# Side-chain swaps in a minibinder against a DUF3237 protein

The target is a DUF3237 domain-containing protein from Eubacteriales.

Target sequence: MIEKPVLIVDVELDEIYEVNGKKGQASMLLFHGTAKGDNFIGRILPGAVDTQKELAEQPRLLSARYIIQGEDSAGNMCHIFIENNSVPGSEYTKPIIYTDSEELQWLETADLYGTLCGKPNGVIISFFKKQ

Starting binder: LEREKVYDSDVELDRNGELIPFRWTVYLVYDDERETYYYEIWLRRLETGELQPVHLDERGYVEFGGERLQFALSRFARRIR

All structures here are models, so every effect on binding is a prediction rather than a measurement.

## The binder's strands and loops

The first mutant is V26R/Y37F. In the starting template, strand 2 residue V26 rests on target C117, while Y37, on strand 3, touches target I2, E3, K4 and F128 and hydrogen-bonds to the K4 backbone. The pair is expected to hurt badly. No reliable bound arrangement emerges, perhaps because a long, charged arginine cannot fit valine's place.

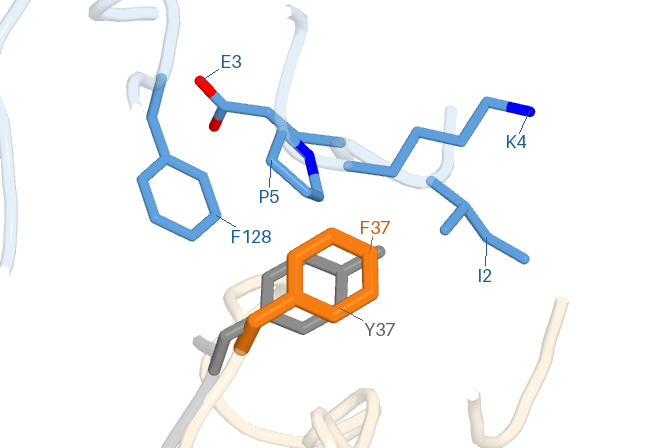
Y37F, with the old side chain gray, the new one orange, and target residues including I2, K4 and F128 blue. Here and below, any dashes link polar atoms that lie close in one sampled model; the text goes by what most predictions agree on, which may be fewer bonds.

Y7Q/R79W replaces a strand 1 tyrosine lying against target D10, K119 and I124, and a loop arginine against target L13 and G122. This is expected to hurt. Q7 retains only I124 and W79 finds no stable partner, so either loss could be responsible.

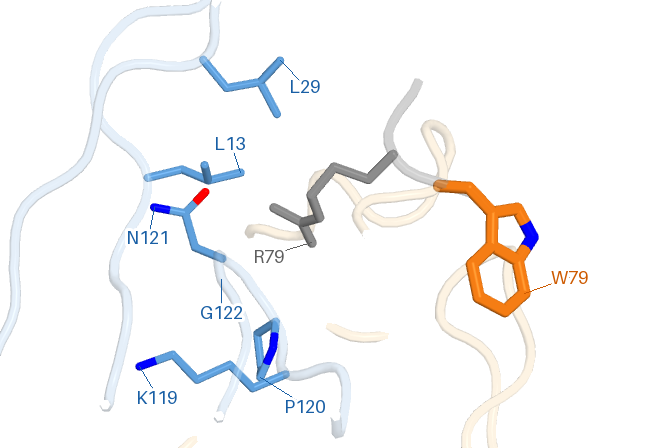
R79W near target L13, L29 and G122.

L28M/Y37F repeats the swap beside the target's N-terminus and alters strand 2 residue L28, which touches target P5 and F128. The swaps are expected to hurt. M28 keeps both partners, while F37 meets target I2, T115 and F128 as the binder shifts. Methionine's flexibility may be a cost, but neither swap is isolated.

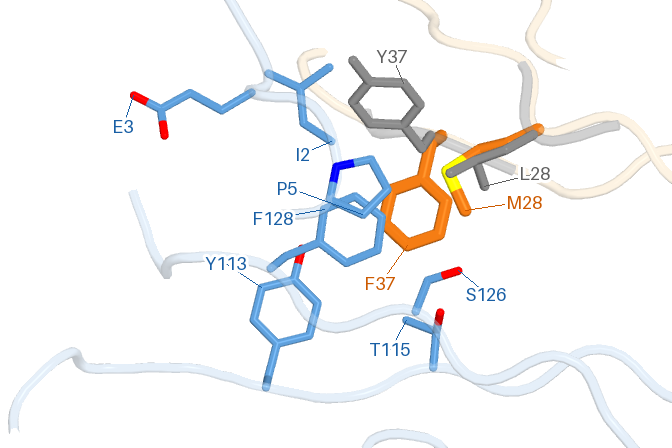
Y37F and L28M beside target I2, P5, T115 and F128.

In Y30M/R81E, the original strand 2 tyrosine covers target M1 and I2 and hydrogen-bonds to the I2 backbone; the terminal arginine grazes target R60. Replacing them is expected to hurt. The binder moves, M30 touches only target K4, and E81 has no lasting contact. A looser hold on the target's N-terminus may contribute.

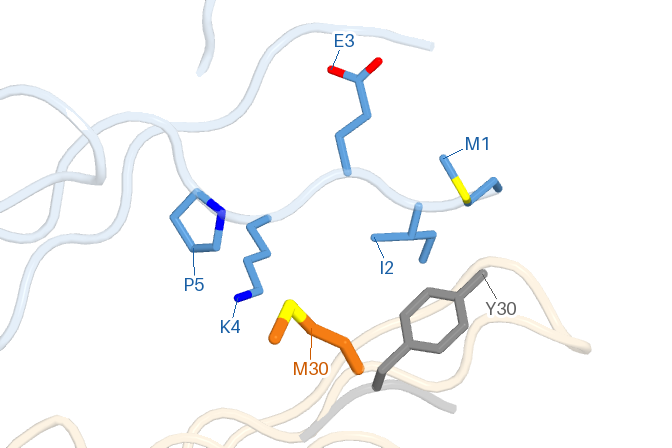
Y30M beside target M1, I2 and K4.

Y30G/I41F removes that same tyrosine and enlarges strand 3 residue I41, which sits on target C117. This mutant is expected to hurt severely. In a shifted complex, G30 only brushes target I2, and F41 stays on C117 while binder V26 leaves it. Glycine may destabilize the strand, and the ring may crowd its neighbor.

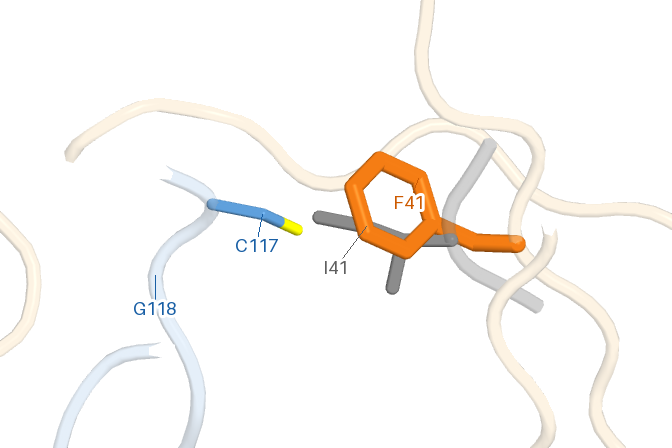
I41F beside target C117 and G118.

Next comes Y39W/L56R. On strand 3, Y39 hydrogen-bonds to target T115 and S126 and lies along T115, L116 and C117; loop residue L56 meets target G118. The combination is expected to hurt greatly. The binder shifts, W39 touches more of the target without either hydrogen bond, and R56 disengages. Extra surface probably cannot replace a well-placed hydroxyl, although the arginine may share the blame.

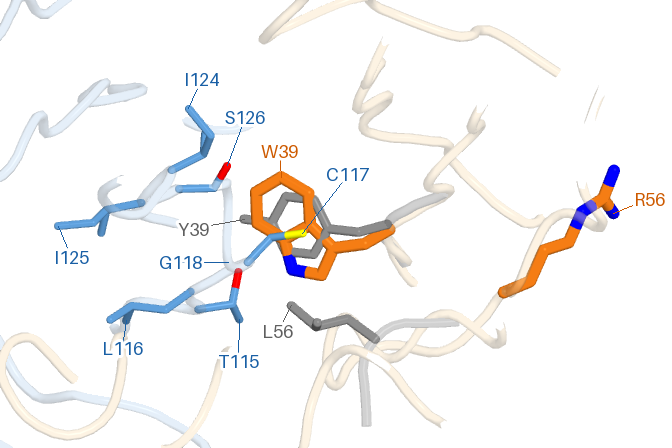
Y39W and L56R with target T115, C117, G118 and S126.

W24Y/Y37S changes a strand 2 tryptophan resting on target K119 and P120, and the tyrosine spanning target I2 to K4 and F128. Together they are expected to help, and this mutant becomes the template. Y24 keeps both partners and adds a hydrogen bond to the target G118 backbone. S37 makes little contact, but the binder resettles, its E2 forming a salt bridge with target K4 and its Y30 reaching K4 and P5. A smaller residue 37 may ease this fit.

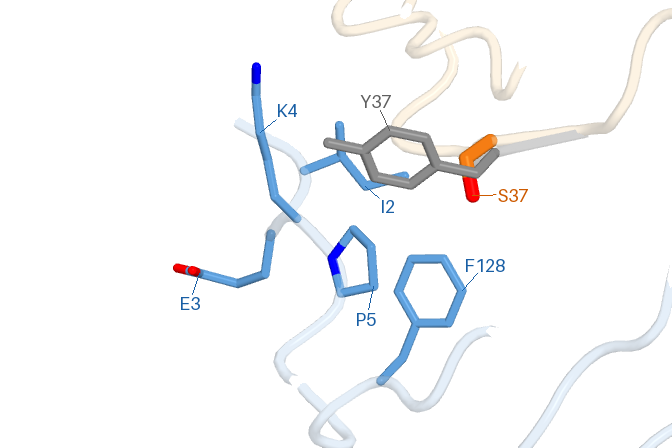
Y37S near target I2, K4 and F128.

## The C-terminal loop and the sheet

L56F/F76V alters two loop residues, L56 on target G118 and F76 on target I16. Little change is expected, and the template stays. F56 loses its contact while V76 touches target I16 and L29, so loss and gain may cancel.

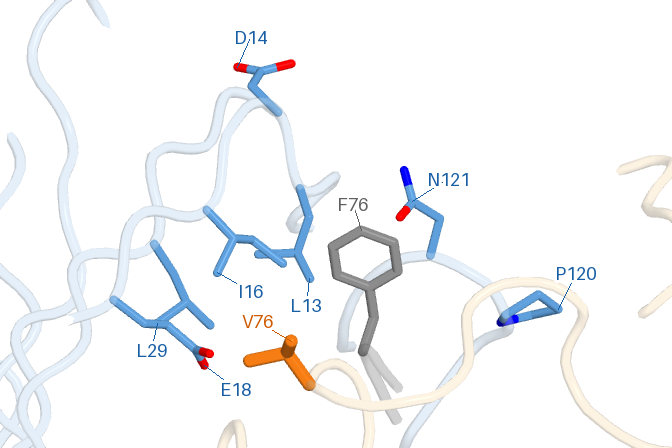
F76V near target I16 and L29.

Y7T/R81K shortens the tyrosine over target D10, K119 and I124 and replaces the terminal arginine, now on target L62. The pair is expected to hurt. T7 hydrogen-bonds to D10 and keeps I124 but loses K119; K81 touches target L62 and L116. The ring's broad coverage may matter more than a new polar bond.

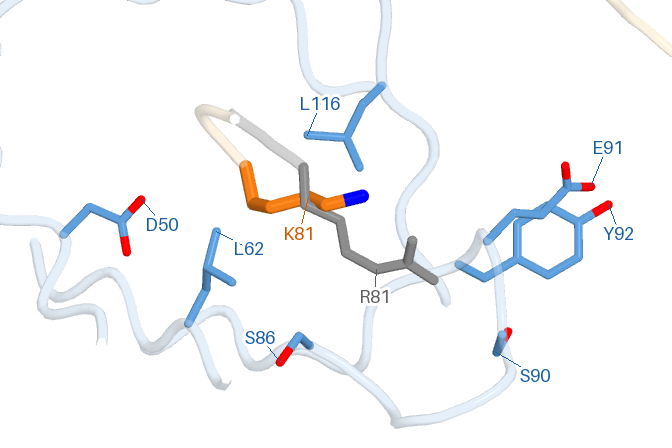
R81K near target L62 and L116.

Y7H/I41W changes the same tyrosine along with the isoleucine on target C117. These swaps are expected to hurt considerably. H7 preserves tyrosine's partners and hydrogen-bonds to target D10. W41 remains on C117, but binder V26 is displaced from it and binder Y24 loses its hydrogen bond, again suggesting crowding.

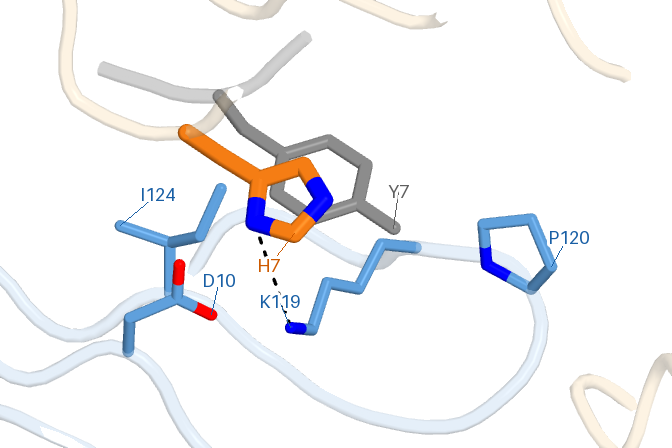
Y7H with target D10, K119 and I124.

In K5L/R79L, the strand 1 lysine skims target K36, while the arginine hydrogen-bonds through its backbone to target Q52 and lies near the like-charged target R60. The mutant is expected neither to help nor to hurt, and is set aside. L5 remains peripheral, and L79 nestles against target L13, L29, G122 and V123. These contacts do not explain the absence of a gain.

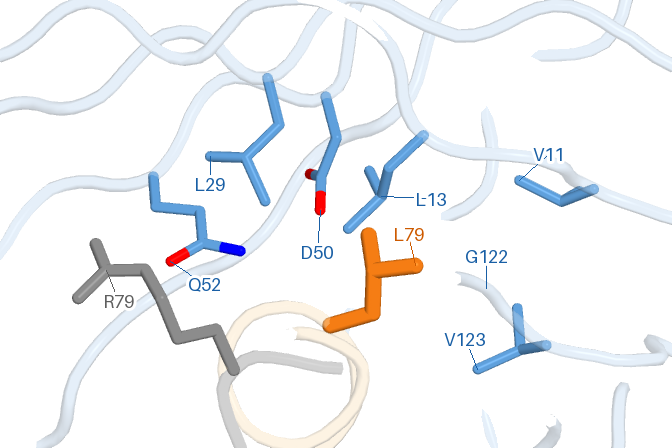
R79L near target L13, L29 and V123, with the old binder superimposed on the new pose.

L73N/R81N replaces a loop leucine that grazes target P120 and N121, and the arginine on target L62. This pair is expected to help, and both swaps enter the template. N73 has no steady partner. N81 keeps L62, hydrogen-bonds through its backbone to target D50 and N84, and bonds to the backbones of target L62 and N84. The short amide plausibly anchors the tail, though position 73 may also contribute.

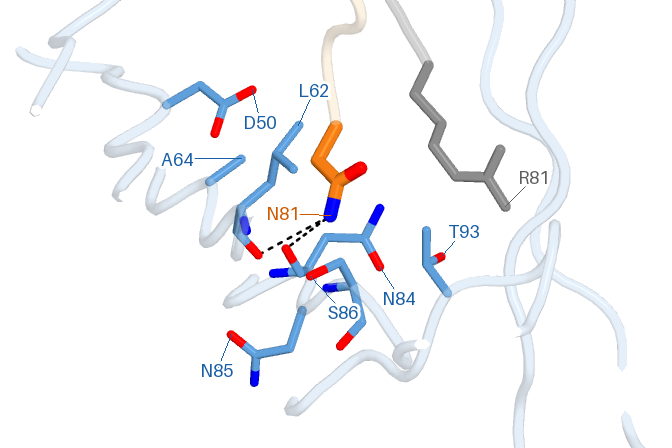
R81N with target D50, L62 and N84, the old binder overlaid on the new pose.

## Around target C117 and P120

Y24W/F76A changes the tyrosine bonded to the target G118 backbone and a phenylalanine now lying along target G118, K119 and P120. No appreciable change is expected, so the template stands. W24 holds K119 and P120 without the hydrogen bond, and A76 meets target N121. Renewed packing by binder V11 and L56 may compensate.

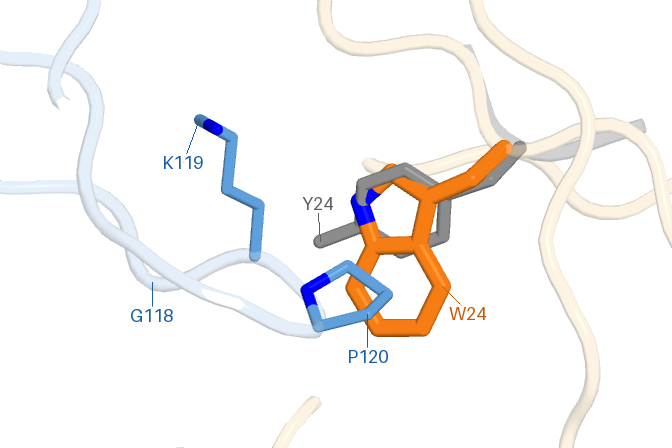
Y24W beside target G118, K119 and P120.

Y24W/S37V pairs that same tyrosine swap with replacement of a serine that scarcely reaches target F128. The result is expected to help and becomes the template. W24 behaves as before, while V37 packs against target I2 and F128. Comparison with the previous mutant suggests that a compact, strand-favoring valine suits this hydrophobic patch, although F76A could have masked a benefit from W24.

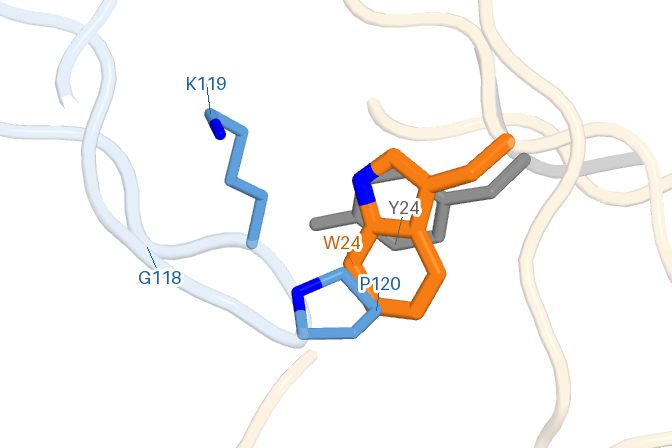
Y24W with target residues G118 through P120.

I41Y/R79Q alters the isoleucine on target C117 and an arginine that now touches target L62 and L116 while bonding to Q52. The swaps are expected to hurt sharply. Y41 keeps C117, Q79 loses L116, and binder V6, V11 and L56 all lose contacts. An aromatic ring at 41 again appears too bulky.

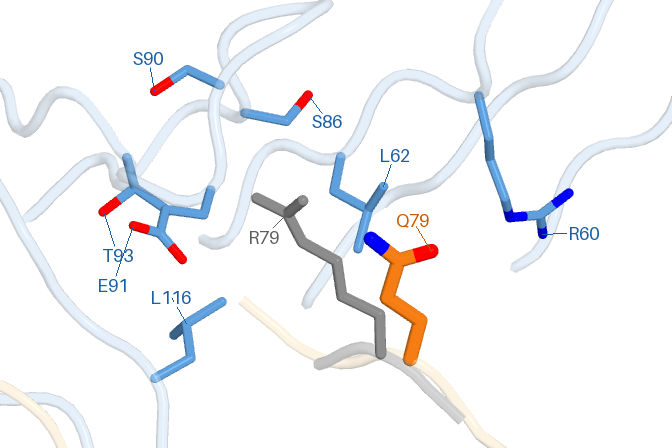
R79Q near target R60, L62 and L116.

In E4H/F71I, the strand 1 glutamate lightly touches target K4, P5 and I8, and the loop phenylalanine covers target K119 and P120. Exchanging them is expected to hurt. H4 has no stable contact, I71 keeps only P120, and binder E2 loses its salt bridge to target K4. Either reduced packing or the lost charge pair could account for this.

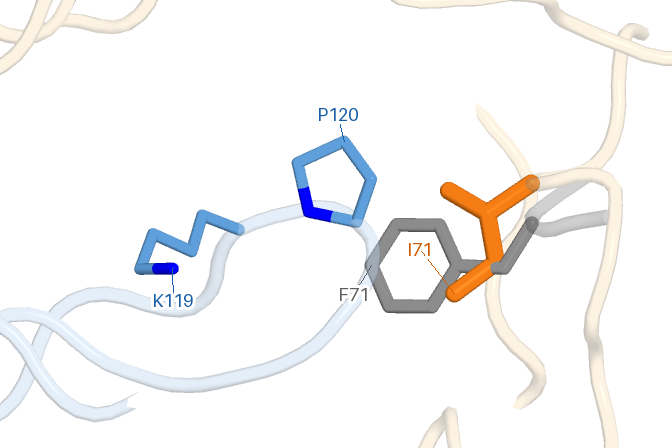
F71I beside target K119 and P120.

V26F/R75V enlarges the valine on target C117 and replaces a loop arginine that lies against target I16 and hydrogen-bonds to its backbone. This is expected to hurt badly. F26 spans target C117 and I124, while V75 meets target L13 and N121 and forms a backbone hydrogen bond with target P120. Binder L28 and Y39 lose some packing, so crowding may compound the loss of the arginine's hold.

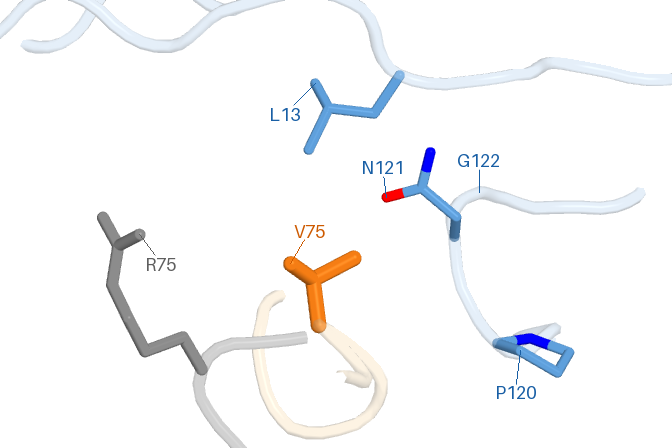
R75V near target L13, P120 and N121, with the old binder superimposed on the new pose.

K5D/R75V combines the same arginine swap with a charge reversal at the lysine skimming target K36. The mutant is expected to hurt severely. D5 has no steady partner, V75 repeats its contacts, and binder W24 leaves target K119 and P120. The shared R75V is a likely cause, although it is never tested alone.

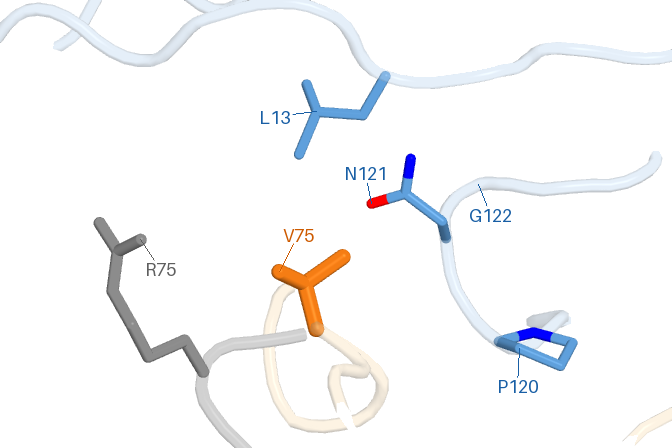
R75V with target L13, P120 and G122, the old binder overlaid on the new pose.

## The whole interface

The best design carries Y37V/L73N/R81N and is predicted to be a far better binder than the start.

Final binder: LEREKVYDSDVELDRNGELIPFRWTVYLVYDDERETVYYEIWLRRLETGELQPVHLDERGYVEFGGERLQFANSRFARRIN

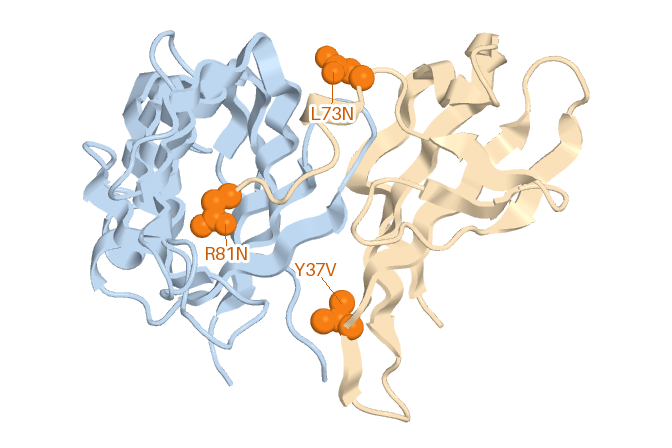
The final complex, with the target pale blue, the binder pale orange and side chains that differ from the start as orange spheres.

Because the swaps come in pairs, preferences at single positions are inferences. The predictions favor compact, branched V26 and I41 on target C117, beside binder Y39, whose hydroxyl reaches target T115 and S126. They favor aromatic side chains at binder positions 7, 24 and 71 around target K119 and P120. Against the target's N-terminus and F128, they favor binder L28, Y30 and a small hydrophobic residue at 37.

In the binder's tail, the models prefer arginine at 75 against target I16 and asparagine at 81 near target D50, L62 and N84, accompanied by binder N73. Positions 76 and 79 appear more tolerant. The swaps to avoid are those that add bulk at 26 or 41, remove the tyrosines at 7, 30 or 39, or trade R75 for valine.